Changes to an antibody Fv against a Thiothrix TerB family protein

Our target is a TerB family tellurite resistance protein from an unclassified Thiothrix, possibly just one domain of it.

Target sequence: MGFFDSFRKQQKPEFTCNEDAVITLMVAMGSIDGELDQNELLALVGLARVNTSLNGASLERSFQFAVKYLKANGAAQSAVDAFSYLPGELHATALSFACLVTMADGVVTNEEESKLMELAEVSNLSEAESQAVINTCIAIMKPVA

Starting heavy (HC) and light (LC) chains, each numbered sequentially: VH: EVQLQESGPSLVKPSQTLSLTCSVTGDSVSLGKWSWIRKFPGNKLEYMGYIAATGDTEYHPSLKSRISITRDTSKNQHYLQLSSVTTEDTATYYCANLWRDYWGEGTLVTVSA VL: DIVLTQSPATLSVTPGDSVSLSCRASQSVDNFLHWYQQKSHESPRLLIKYTTQLESGIPSRFSGSGSGTDFTLSINSVETEDFGMYFCQQTYEKIHTFGGGTKLEIK

Backbone model:
């Protein structure tokens, strides 16, 4: 491989599985405010463990992939790329995990809800479908104590 | 500041294809959902369809056989093509991002022999 | 295909009057019903989203109410700048529809 082959095309990580795309979306959403270090961000995306495809060592590998992806592409483009990679049947699932990460502090503001609806515009979900996902996530994250 | 500007011919002959360009500045066409809406004489509005950030499209069922919405993200533009036009396609055409309430100024297209 | 029927088609009023504009949907659109104003030679402008939420910069004399299939835009004490066309829009489905419009004109 020649020196110019490496520089002729800026190599970007590319998704090879759905897990990497979902975790990349979650990492992008958790990183928007820039207030979390990498350990805190990993703990936050640990919410993905409720899905059996996303537990264990595969979650940590997908997290490391996602950090590289985000660094190369930025948060907005990473979200677009994740939805573009995922089949449409997983868009509601992906939006759900983005919502949970966004809502992790327990307080859902009108501003946060509006941002999630704007993220959903990246997908091909209808507004009614997107709002149903967001409402369910709001209910799930409601403090029980 | 976000601006949307429609461009294309103001006169098209029946049976031709109407082609319009929406140029977007201040926001990225690759992010968001970009729509075409037209207003007929008599002030009726029709939502024609959209292109999503993913590149997927949805079209009004009555237009589905004749419409194409595409984009060029490197030029930050999206496009409307409407084939086999008739005088009933005479309208003011708007490009929009309805989520952000961004509208172009509109361009009147007249279909006339 | 969701049809939105607006009434009346034309409403002639004197500045200072209070008015209500009706929008009826052919099926429930939950709260995914929005109101736009379009003045002559301008692009549409969003007034109210999700039935009741007043858009930033819109005067408080505008309000929205209703749910499901029956919706109302109210203007308390119409001002001269309010004359023009008013459209309702549903976003319940991916392909939106607009009502036929109500023209608000000076008596």
């Amino acid at each position: 491989m020649g020196f110019f082959d490496s520089f002729r095309k800026q190599q970007k990580p590319e998704f090879t599985c759905n897990e990497d795309a979902v975790i990349t979306l979650m990492v992008a959403m958790g990183s928007i405010d820039g207030e979390l270090d990498q350990n805190e961000l990993l703990a936050l995306v640990g919410l993905a463990r409720v899905n059996t495809s996303l537990n264990g060592a595969s979650l940590e590998r997908s997290f490391q992939f996602a950090v590289k992806y985000l660094k190369a592409n930025g948060a907005a483009q990473s979200a677009v790329d994740a939805f573009s990679y995922l089949p449409g049947e997983l868009h509601a699932t992906a939006l759900s995990f983005a919502c949970l990460v966004t809502m992790a502090d327990g307080v859902v503001t009108n501003e946060e809800e509006s941002k999630l609806m704007e993220l959903a515009e990246v997908s091909n979900l209808s507004e009614a479908e997107s709002q149903a996902v967001i409402n369910t996530c709001i209910a799930i994250m409601k403090p029980v104590a | 500041e976000v601006q949307l500007q429609e461009s294309g011919p103001s006169l098209v002959k029946p049976s031709q294809t109407l082609s319009l360009t929406c140029s977007v500045t201040g926001d990225s066409v690759s992010l968001g959902k970009w729509s075409w809406i037209r207003k007929f004489p008599g002030n009726k509005l029709e939502y024609m369809g959209y292109i999503a950030a993913t590149g997927d499209t949805e079209y009004h069922p009555s237009l589905k056989s004749r419409i194409s919405i595409t984009r060029d993200t490197s030029k930050n533009q999206h496009y409307l093509q409407l084939s086999s036009v008739t005088t009933e396609d005479t309208a003011t055409y708007y490009c929009a991002n309805l989520w952000r309430d961004y509208w172009g100024e509109g361009t009147l297209v007249t279909v006339s022999a | 295909d969701i049809v939105l029927t607006q009434s009346p088609a034309t409403l002639s009023v004197t500045p200072g009057d209070s008015v209500s504009l009706s929008c009826r949907a052919s099926q429930s659109v939950d709260n995914f019903l929005h109101w736009y104003q379009q003045k002559s030679h301008e692009s549409p402008r969003l007034l109210i989203k999700y039935t009741t939420q007043l858009e930033s910069g819109i005067p408080s004399r505008f309000s929205g109410s209703g749910s499901g299939t029956d919706f109302t835009l109210s203007i308390n004490s119409v001002e001269t700048e309010d004359f023009g066309m008013y459209f309702c829009q549903q976003t319940y489905e991916k392909i939106h529809t607009f009502g036929g419009g109500t023209k608000l004109e000076i008596k």

The structures and effects described here are computed predictions, and none has been verified by measurement.

1. We begin with HC p.Lys33Ser, in CDR-H1, where the lysine forms a salt bridge with target Glu121. Predicted affinity is much lower, so the starting design remains our parent, the best design so far. Serine keeps only a backbone hydrogen bond to Glu121, and HC Arg100 loses its salt bridge to target Glu118. A short, neutral side chain probably serves this acidic patch poorly.

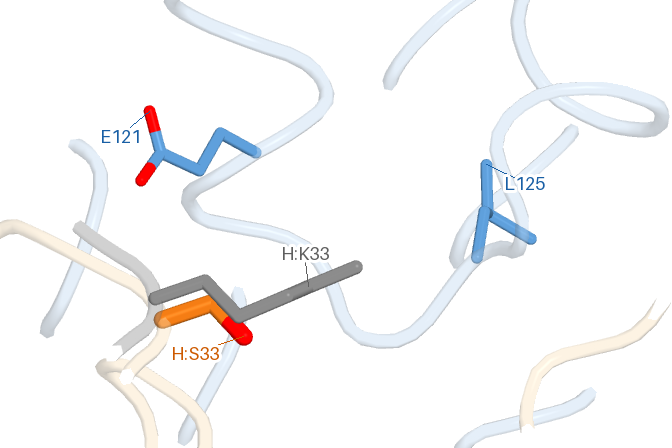
HC p.Lys33Ser beside target Glu121 and Leu125, with the old side chain in gray, the new one in orange and target residues in blue. Only one of the repeated predictions is pictured each time, with dashes for its possible hydrogen bonds; only those that persist from model to model count as bonds in the text.

2. Now to CDR-L3 and LC p.Tyr92Leu. The tyrosine rests against target Ala128. The change is predicted to be deleterious, and we drop it. Leucine only grazes target Ser126 and Ala128, which suggests that a broad, flat ring covers this spot better than a branched side chain does.

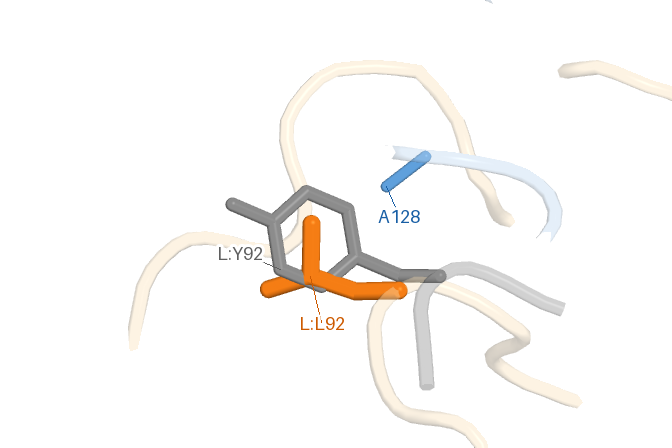
LC p.Tyr92Leu with target Ala128.

3. HC p.Thr54Phe enlarges a CDR-H2 residue that sits against Phe83 and Ser84 on a target helix. This is expected to hurt badly, and the parent stands. The ring meets target Lys12, Ser84 and Tyr85 but leaves Phe83, while HC Arg100 trades target Glu118 for Asp5. Such distant rearrangements suggest that the binder has to resettle to accommodate the bulk.

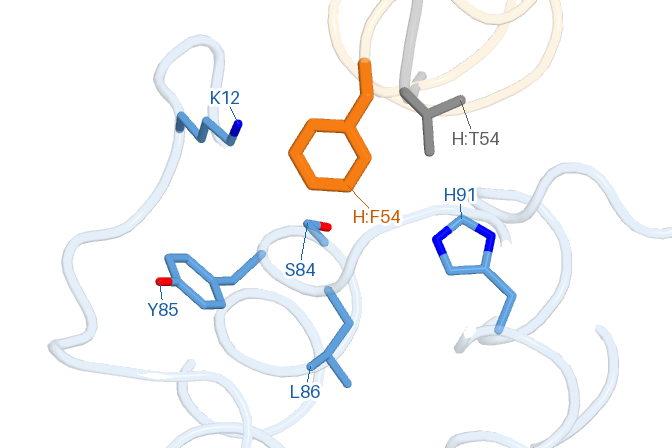
HC p.Thr54Phe with target Lys12, Ser84, Tyr85, Leu86 and His91, the old binder overlaid on the new pose.

4. With HC p.Lys33Tyr, an aromatic ring replaces the lysine that pairs with target Glu121. Predicted affinity falls steeply, and we keep the lysine. The variant cannot be placed reliably on the target, so we have no new contacts to read. Plausibly, a rigid, uncharged ring cannot follow the path of a slender, flexible side chain.

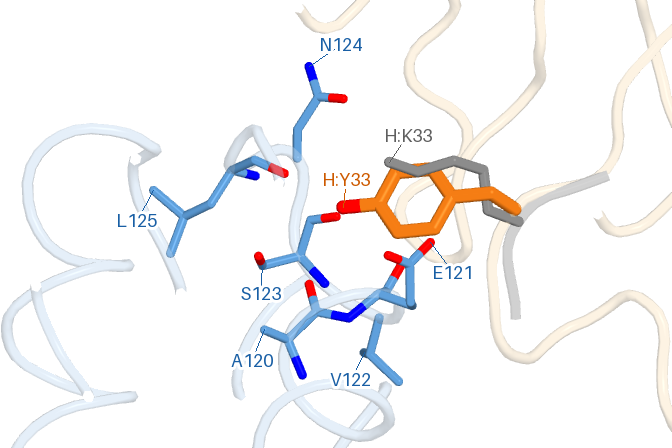
HC p.Lys33Tyr overlaid on the parent's pose, with target residues Ala120 through Leu125.

5. In CDR-L1 we try LC p.Phe32Asn. The phenylalanine lies across Glu127, Ala128 and Gln131 of a target helix. The change is predicted to be strongly deleterious and is discarded. Again, no trustworthy binding arrangement emerges. We can infer that a small polar amide offers too little surface to replace the ring.

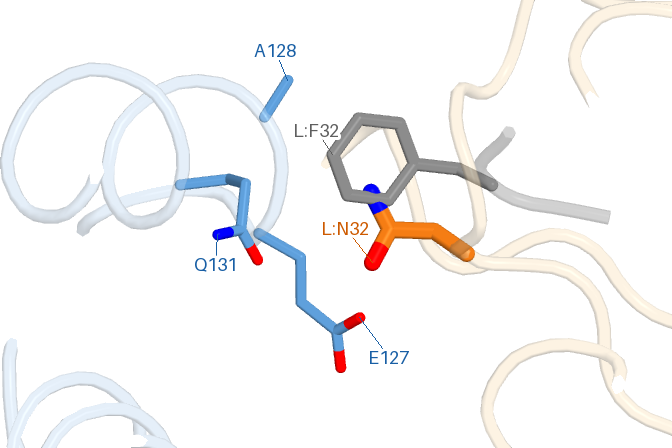
LC p.Phe32Asn with target Glu127, Ala128 and Gln131.

6. HC p.Ser30Gly removes a CDR-H1 side chain at a position that just brushes target Gln77 and Val80. Predicted affinity is higher, and this design becomes the parent. Glycine retains only a faint contact with Val80, so the contacts do not explain the gain. Its extra backbone freedom may let the loop settle more comfortably.

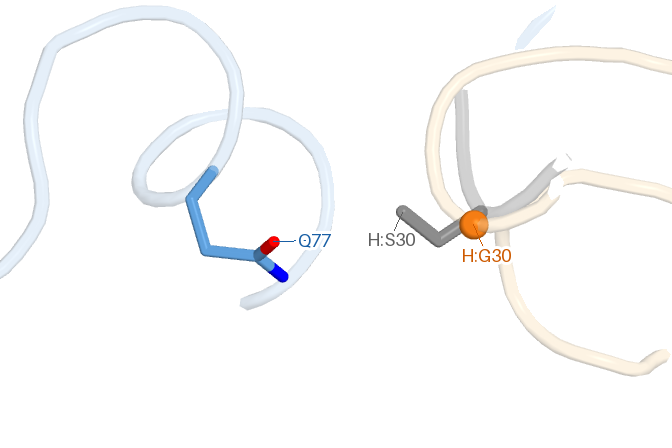
HC p.Ser30Gly with target Gln77.

7. Next comes HC p.Thr54Asn, at the threonine lying against target Phe83 and Ser84. It is expected to hurt, so threonine stays. Asparagine keeps Ser84 and hydrogen-bonds to target His91, but Phe83 is lost and the binder shifts. HC Leu31 also lets go of target Ala76 and Gln77. The new hydrogen bond apparently fails to repay the disturbed fit.

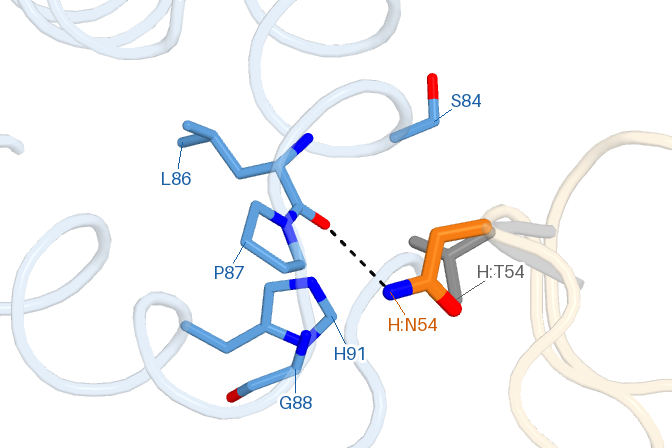
HC p.Thr54Asn with target Ser84, Leu86, Pro87, Gly88 and His91, the old binder overlaid on the new pose.

8. This step repeats HC p.Lys33Ser, now in the parent carrying HC Gly30, where the lysine still forms its salt bridge with target Glu121. Predicted affinity is lower, and the change is set aside. Serine touches Glu121 and makes a backbone hydrogen bond to it, and HC Asn97 adds a bond of its own. However, HC Trp99 and Arg100 both lose target Glu118. The neighbors seem to compensate only partly for lysine's reach and charge.

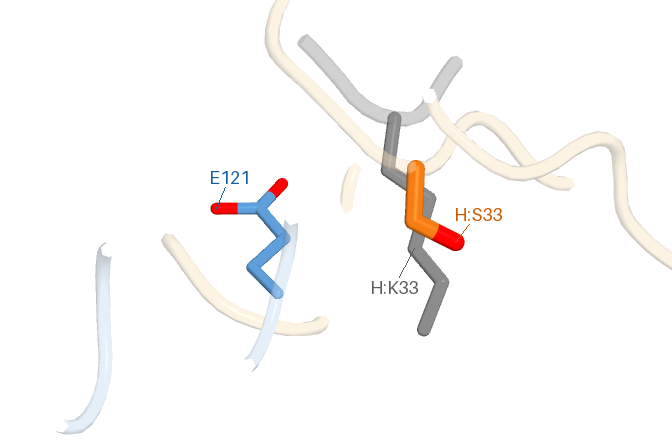
HC p.Lys33Ser with target Glu121.

9. HC p.Leu31Arg puts a charge into CDR-H1, where the leucine leans on target Ala76, Gln77 and Val80. The change is predicted to be neutral, and the parent is retained. Arginine keeps only Ala76. Meanwhile, HC Lys33 exchanges its salt bridge for other contacts with target Glu121 and a hydrogen bond to the backbone of target Leu125. So that salt bridge itself looks negotiable.

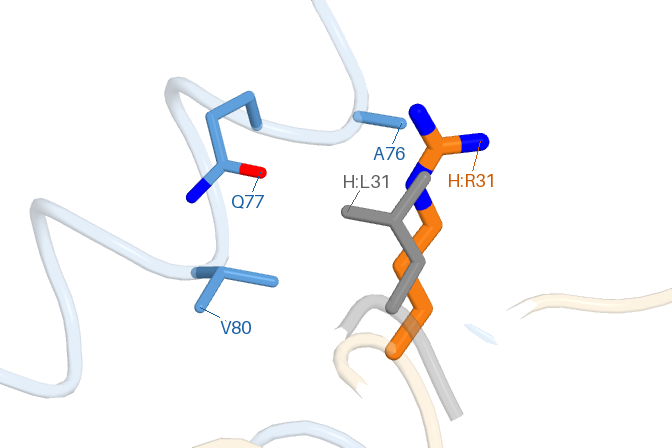
HC p.Leu31Arg with target Ala76, Gln77 and Val80.

10. We move to CDR-L2 for LC p.Tyr50Ile. The tyrosine hydrogen-bonds to target Glu127. Here predicted affinity is far lower, and we stay with the parent. Isoleucine hardly reaches Glu127 and has no side-chain donor to offer it. The likely cost is that a carboxylate at the interface loses a polar partner.

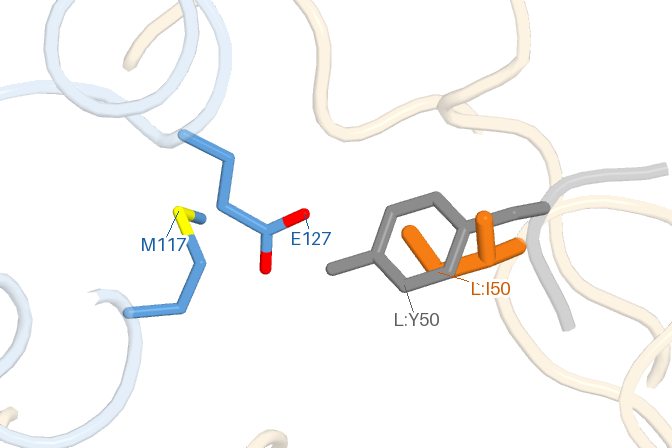
LC p.Tyr50Ile with target Met117 and Glu127.

11. LC p.Thr91Ser takes a methyl group off a CDR-L3 residue that both presses against target Glu127 and hydrogen-bonds to it. This is predicted to be beneficial, and we carry it forward. Serine keeps the bond without the close packing. HC Lys33 gives up its salt bridge, but gains packing and a backbone hydrogen bond with target Glu121, plus a bond to the backbone of target Ser123. Perhaps the hydroxyl is the useful part and the methyl crowds the site.

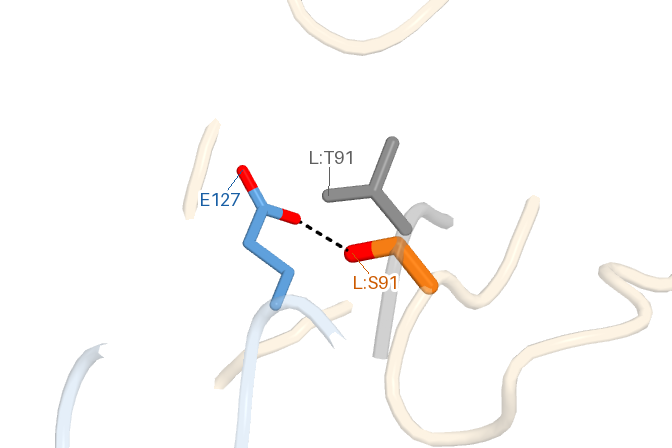
LC p.Thr91Ser with target Glu127.

12. In CDR-H3 we make HC p.Arg100Tyr. In the current parent, this arginine lies against target Glu121 and supplies a salt bridge to it. The change is expected to hurt, so arginine remains. Tyrosine turns to target Glu118, touching it and forming a hydrogen bond, while HC Lys33 and Asn97 lose hydrogen bonds to Glu121. The positive charge probably helps hold that network together.

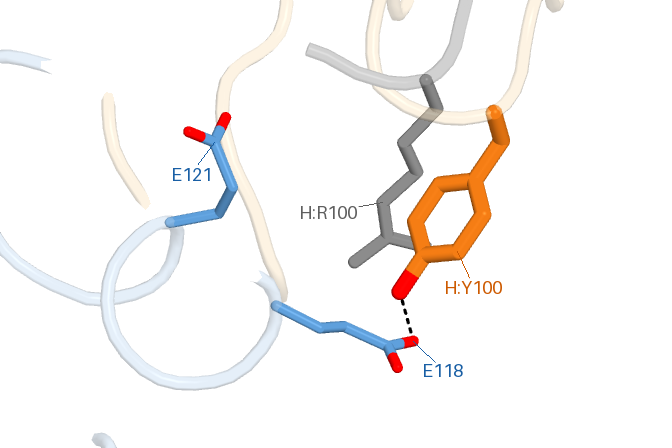
HC p.Arg100Tyr with target Glu118 and Glu121.

13. HC p.Leu31Trp brings a large ring to the leucine that now rests on target Ala76 alone. Predicted affinity is about the same, and we keep leucine. Tryptophan spreads over target Ala76, Val80, Glu118, Leu119 and Val122, and hydrogen-bonds to the Glu118 backbone. But HC Lys33 loses contacts with target Glu121, and HC Ala53 leaves Val122. What the ring gains, its neighbors appear to give back.

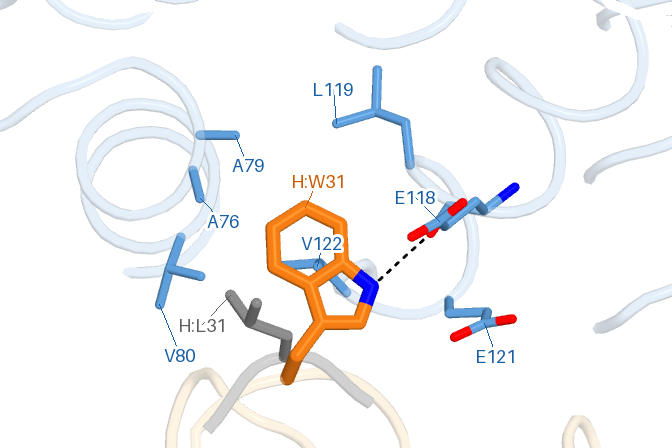
HC p.Leu31Trp with target Ala76, Ala79, Val80, Glu118, Leu119, Glu121 and Val122.

14. HC p.Asp56Ala concerns a CDR-H2 aspartate with no consistent target contact. The change is expected to help, and it joins the parent. Alanine only skims target Asn124, but nearby HC Thr54 gains a hydrogen bond to that residue. Trimming the side chain may make room for this bond, and shedding a negative charge may suit such an acidic site.

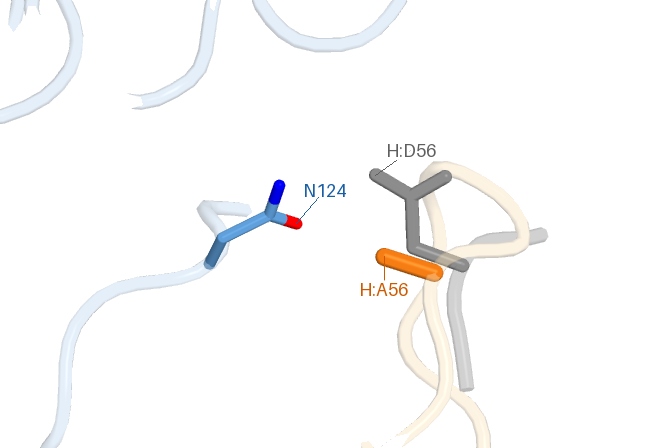
HC p.Asp56Ala with target Asn124.

15. At the same position, HC p.Ala56His replaces the alanine that lightly touches target Asn124. Predicted affinity drops sharply, so alanine stays. Histidine makes fuller contact with Asn124, yet HC Lys33 loses its hydrogen bond to the target Ser123 backbone, and HC Asn97 loses its bond to target Glu121. The ring probably pushes this stretch of the target away from its partners.

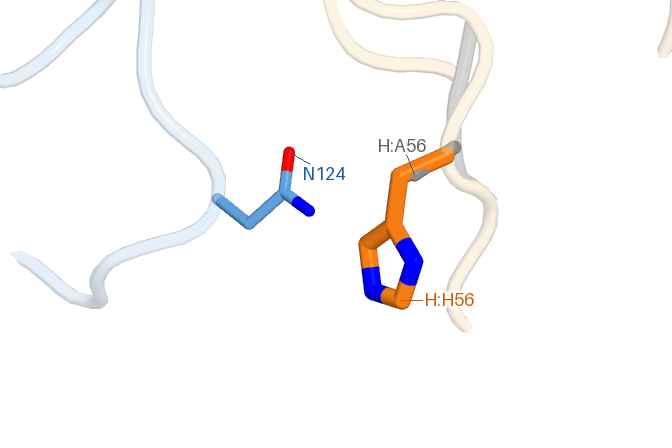
HC p.Ala56His with target Asn124.

16. Now consider HC p.Thr54Gln. The threonine touches target Phe83, Ser84 and Asn124, and hydrogen-bonds to Asn124. The substitution is predicted to be highly deleterious and is not kept. Glutamine reaches over to target Leu86 and bonds to the backbones of Ser84 and Leu86, abandoning Phe83 and Asn124. Phenylalanine and asparagine also lose Phe83, so threonine's compact, branched shape seems to be what fits here.

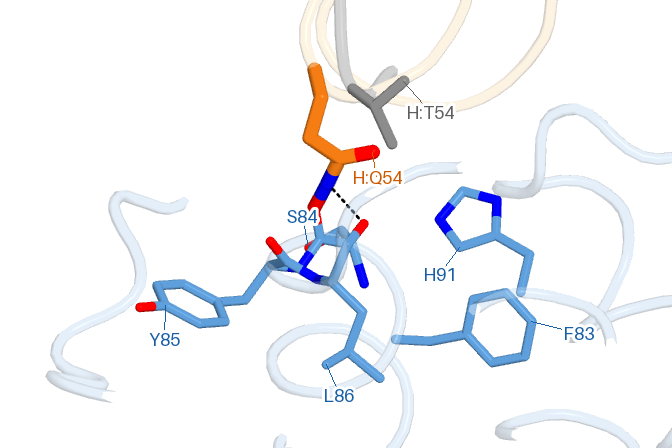
HC p.Thr54Gln with target Phe83, Ser84, Tyr85, Leu86 and His91, the old binder overlaid on the new pose.

17. LC p.Tyr50His swaps one ring for another at the tyrosine that hydrogen-bonds to target Glu127. It is predicted to be neutral, so the parent keeps tyrosine. Histidine preserves the hydrogen bond and also lies against Glu127. Set beside isoleucine, this suggests that the position needs a donor within reach of the carboxylate, and either ring can provide one.

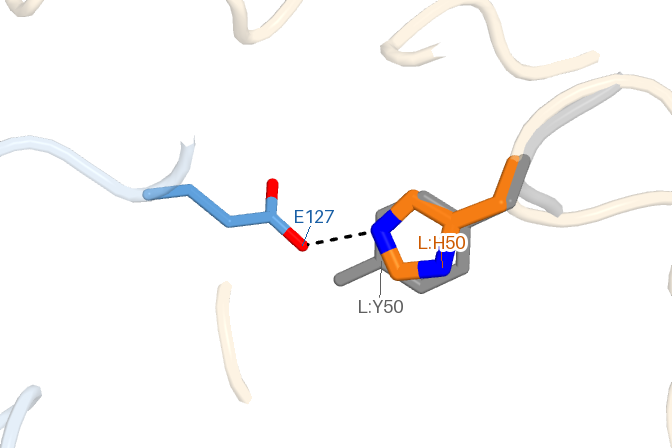
LC p.Tyr50His with target Glu127.

The best design overall is the parent from step 14, carrying HC p.Ser30Gly, LC p.Thr91Ser and HC p.Asp56Ala. Its interface is modelled with confidence, and its predicted affinity is much higher than that of the starting design.

Final sequences: VH: EVQLQESGPSLVKPSQTLSLTCSVTGDSVGLGKWSWIRKFPGNKLEYMGYIAATGATEYHPSLKSRISITRDTSKNQHYLQLSSVTTEDTATYYCANLWRDYWGEGTLVTVSA VL: DIVLTQSPATLSVTPGDSVSLSCRASQSVDNFLHWYQQKSHESPRLLIKYTTQLESGIPSRFSGSGSGTDFTLSINSVETEDFGMYFCQQSYEKIHTFGGGTKLEIK

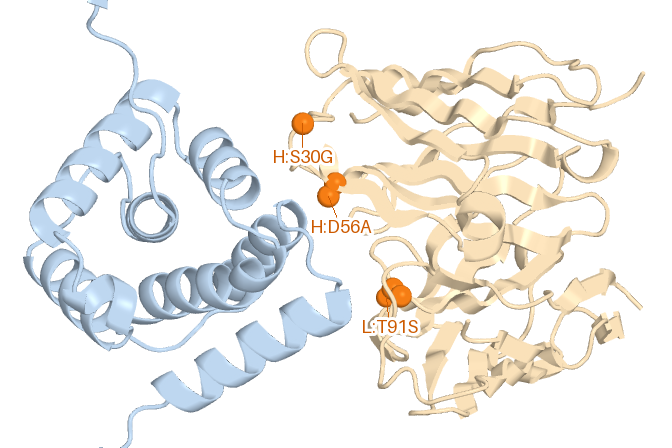
The final complex, with the target in pale blue, the binder in pale orange and the side chains that differ from the start as orange spheres.

So what does this target want from a binder? The predictions favor polar partners for target Glu121 and Glu127. Around Glu121, they favor long, positive side chains at HC Lys33 and Arg100, supported by a hydrogen bond from HC Asn97. HC Trp99, never varied here, spans both glutamates. For Glu127, they favor hydrogen-bond donors: a small serine at LC position 91, and tyrosine or histidine at LC position 50.

On the helix carrying target Ala128 and Gln131, the predictions favor the aromatic rings of LC Phe32 and Tyr92. Near target Phe83, Ser84 and the Asn124 loop, they favor compact residues, with threonine at HC position 54 and alanine at HC position 56. Glycine is preferred to serine at HC position 30, while HC position 31 tolerates quite different side chains without gain.

What we should avoid, on these predictions, is bulk at HC positions 54 and 56, loss of the positive charges near target Glu121, and loss of a donor or an aromatic ring around target Glu127 and Ala128. Every change we keep makes a side chain smaller, and an added contact is of little use if it displaces those already holding the interface.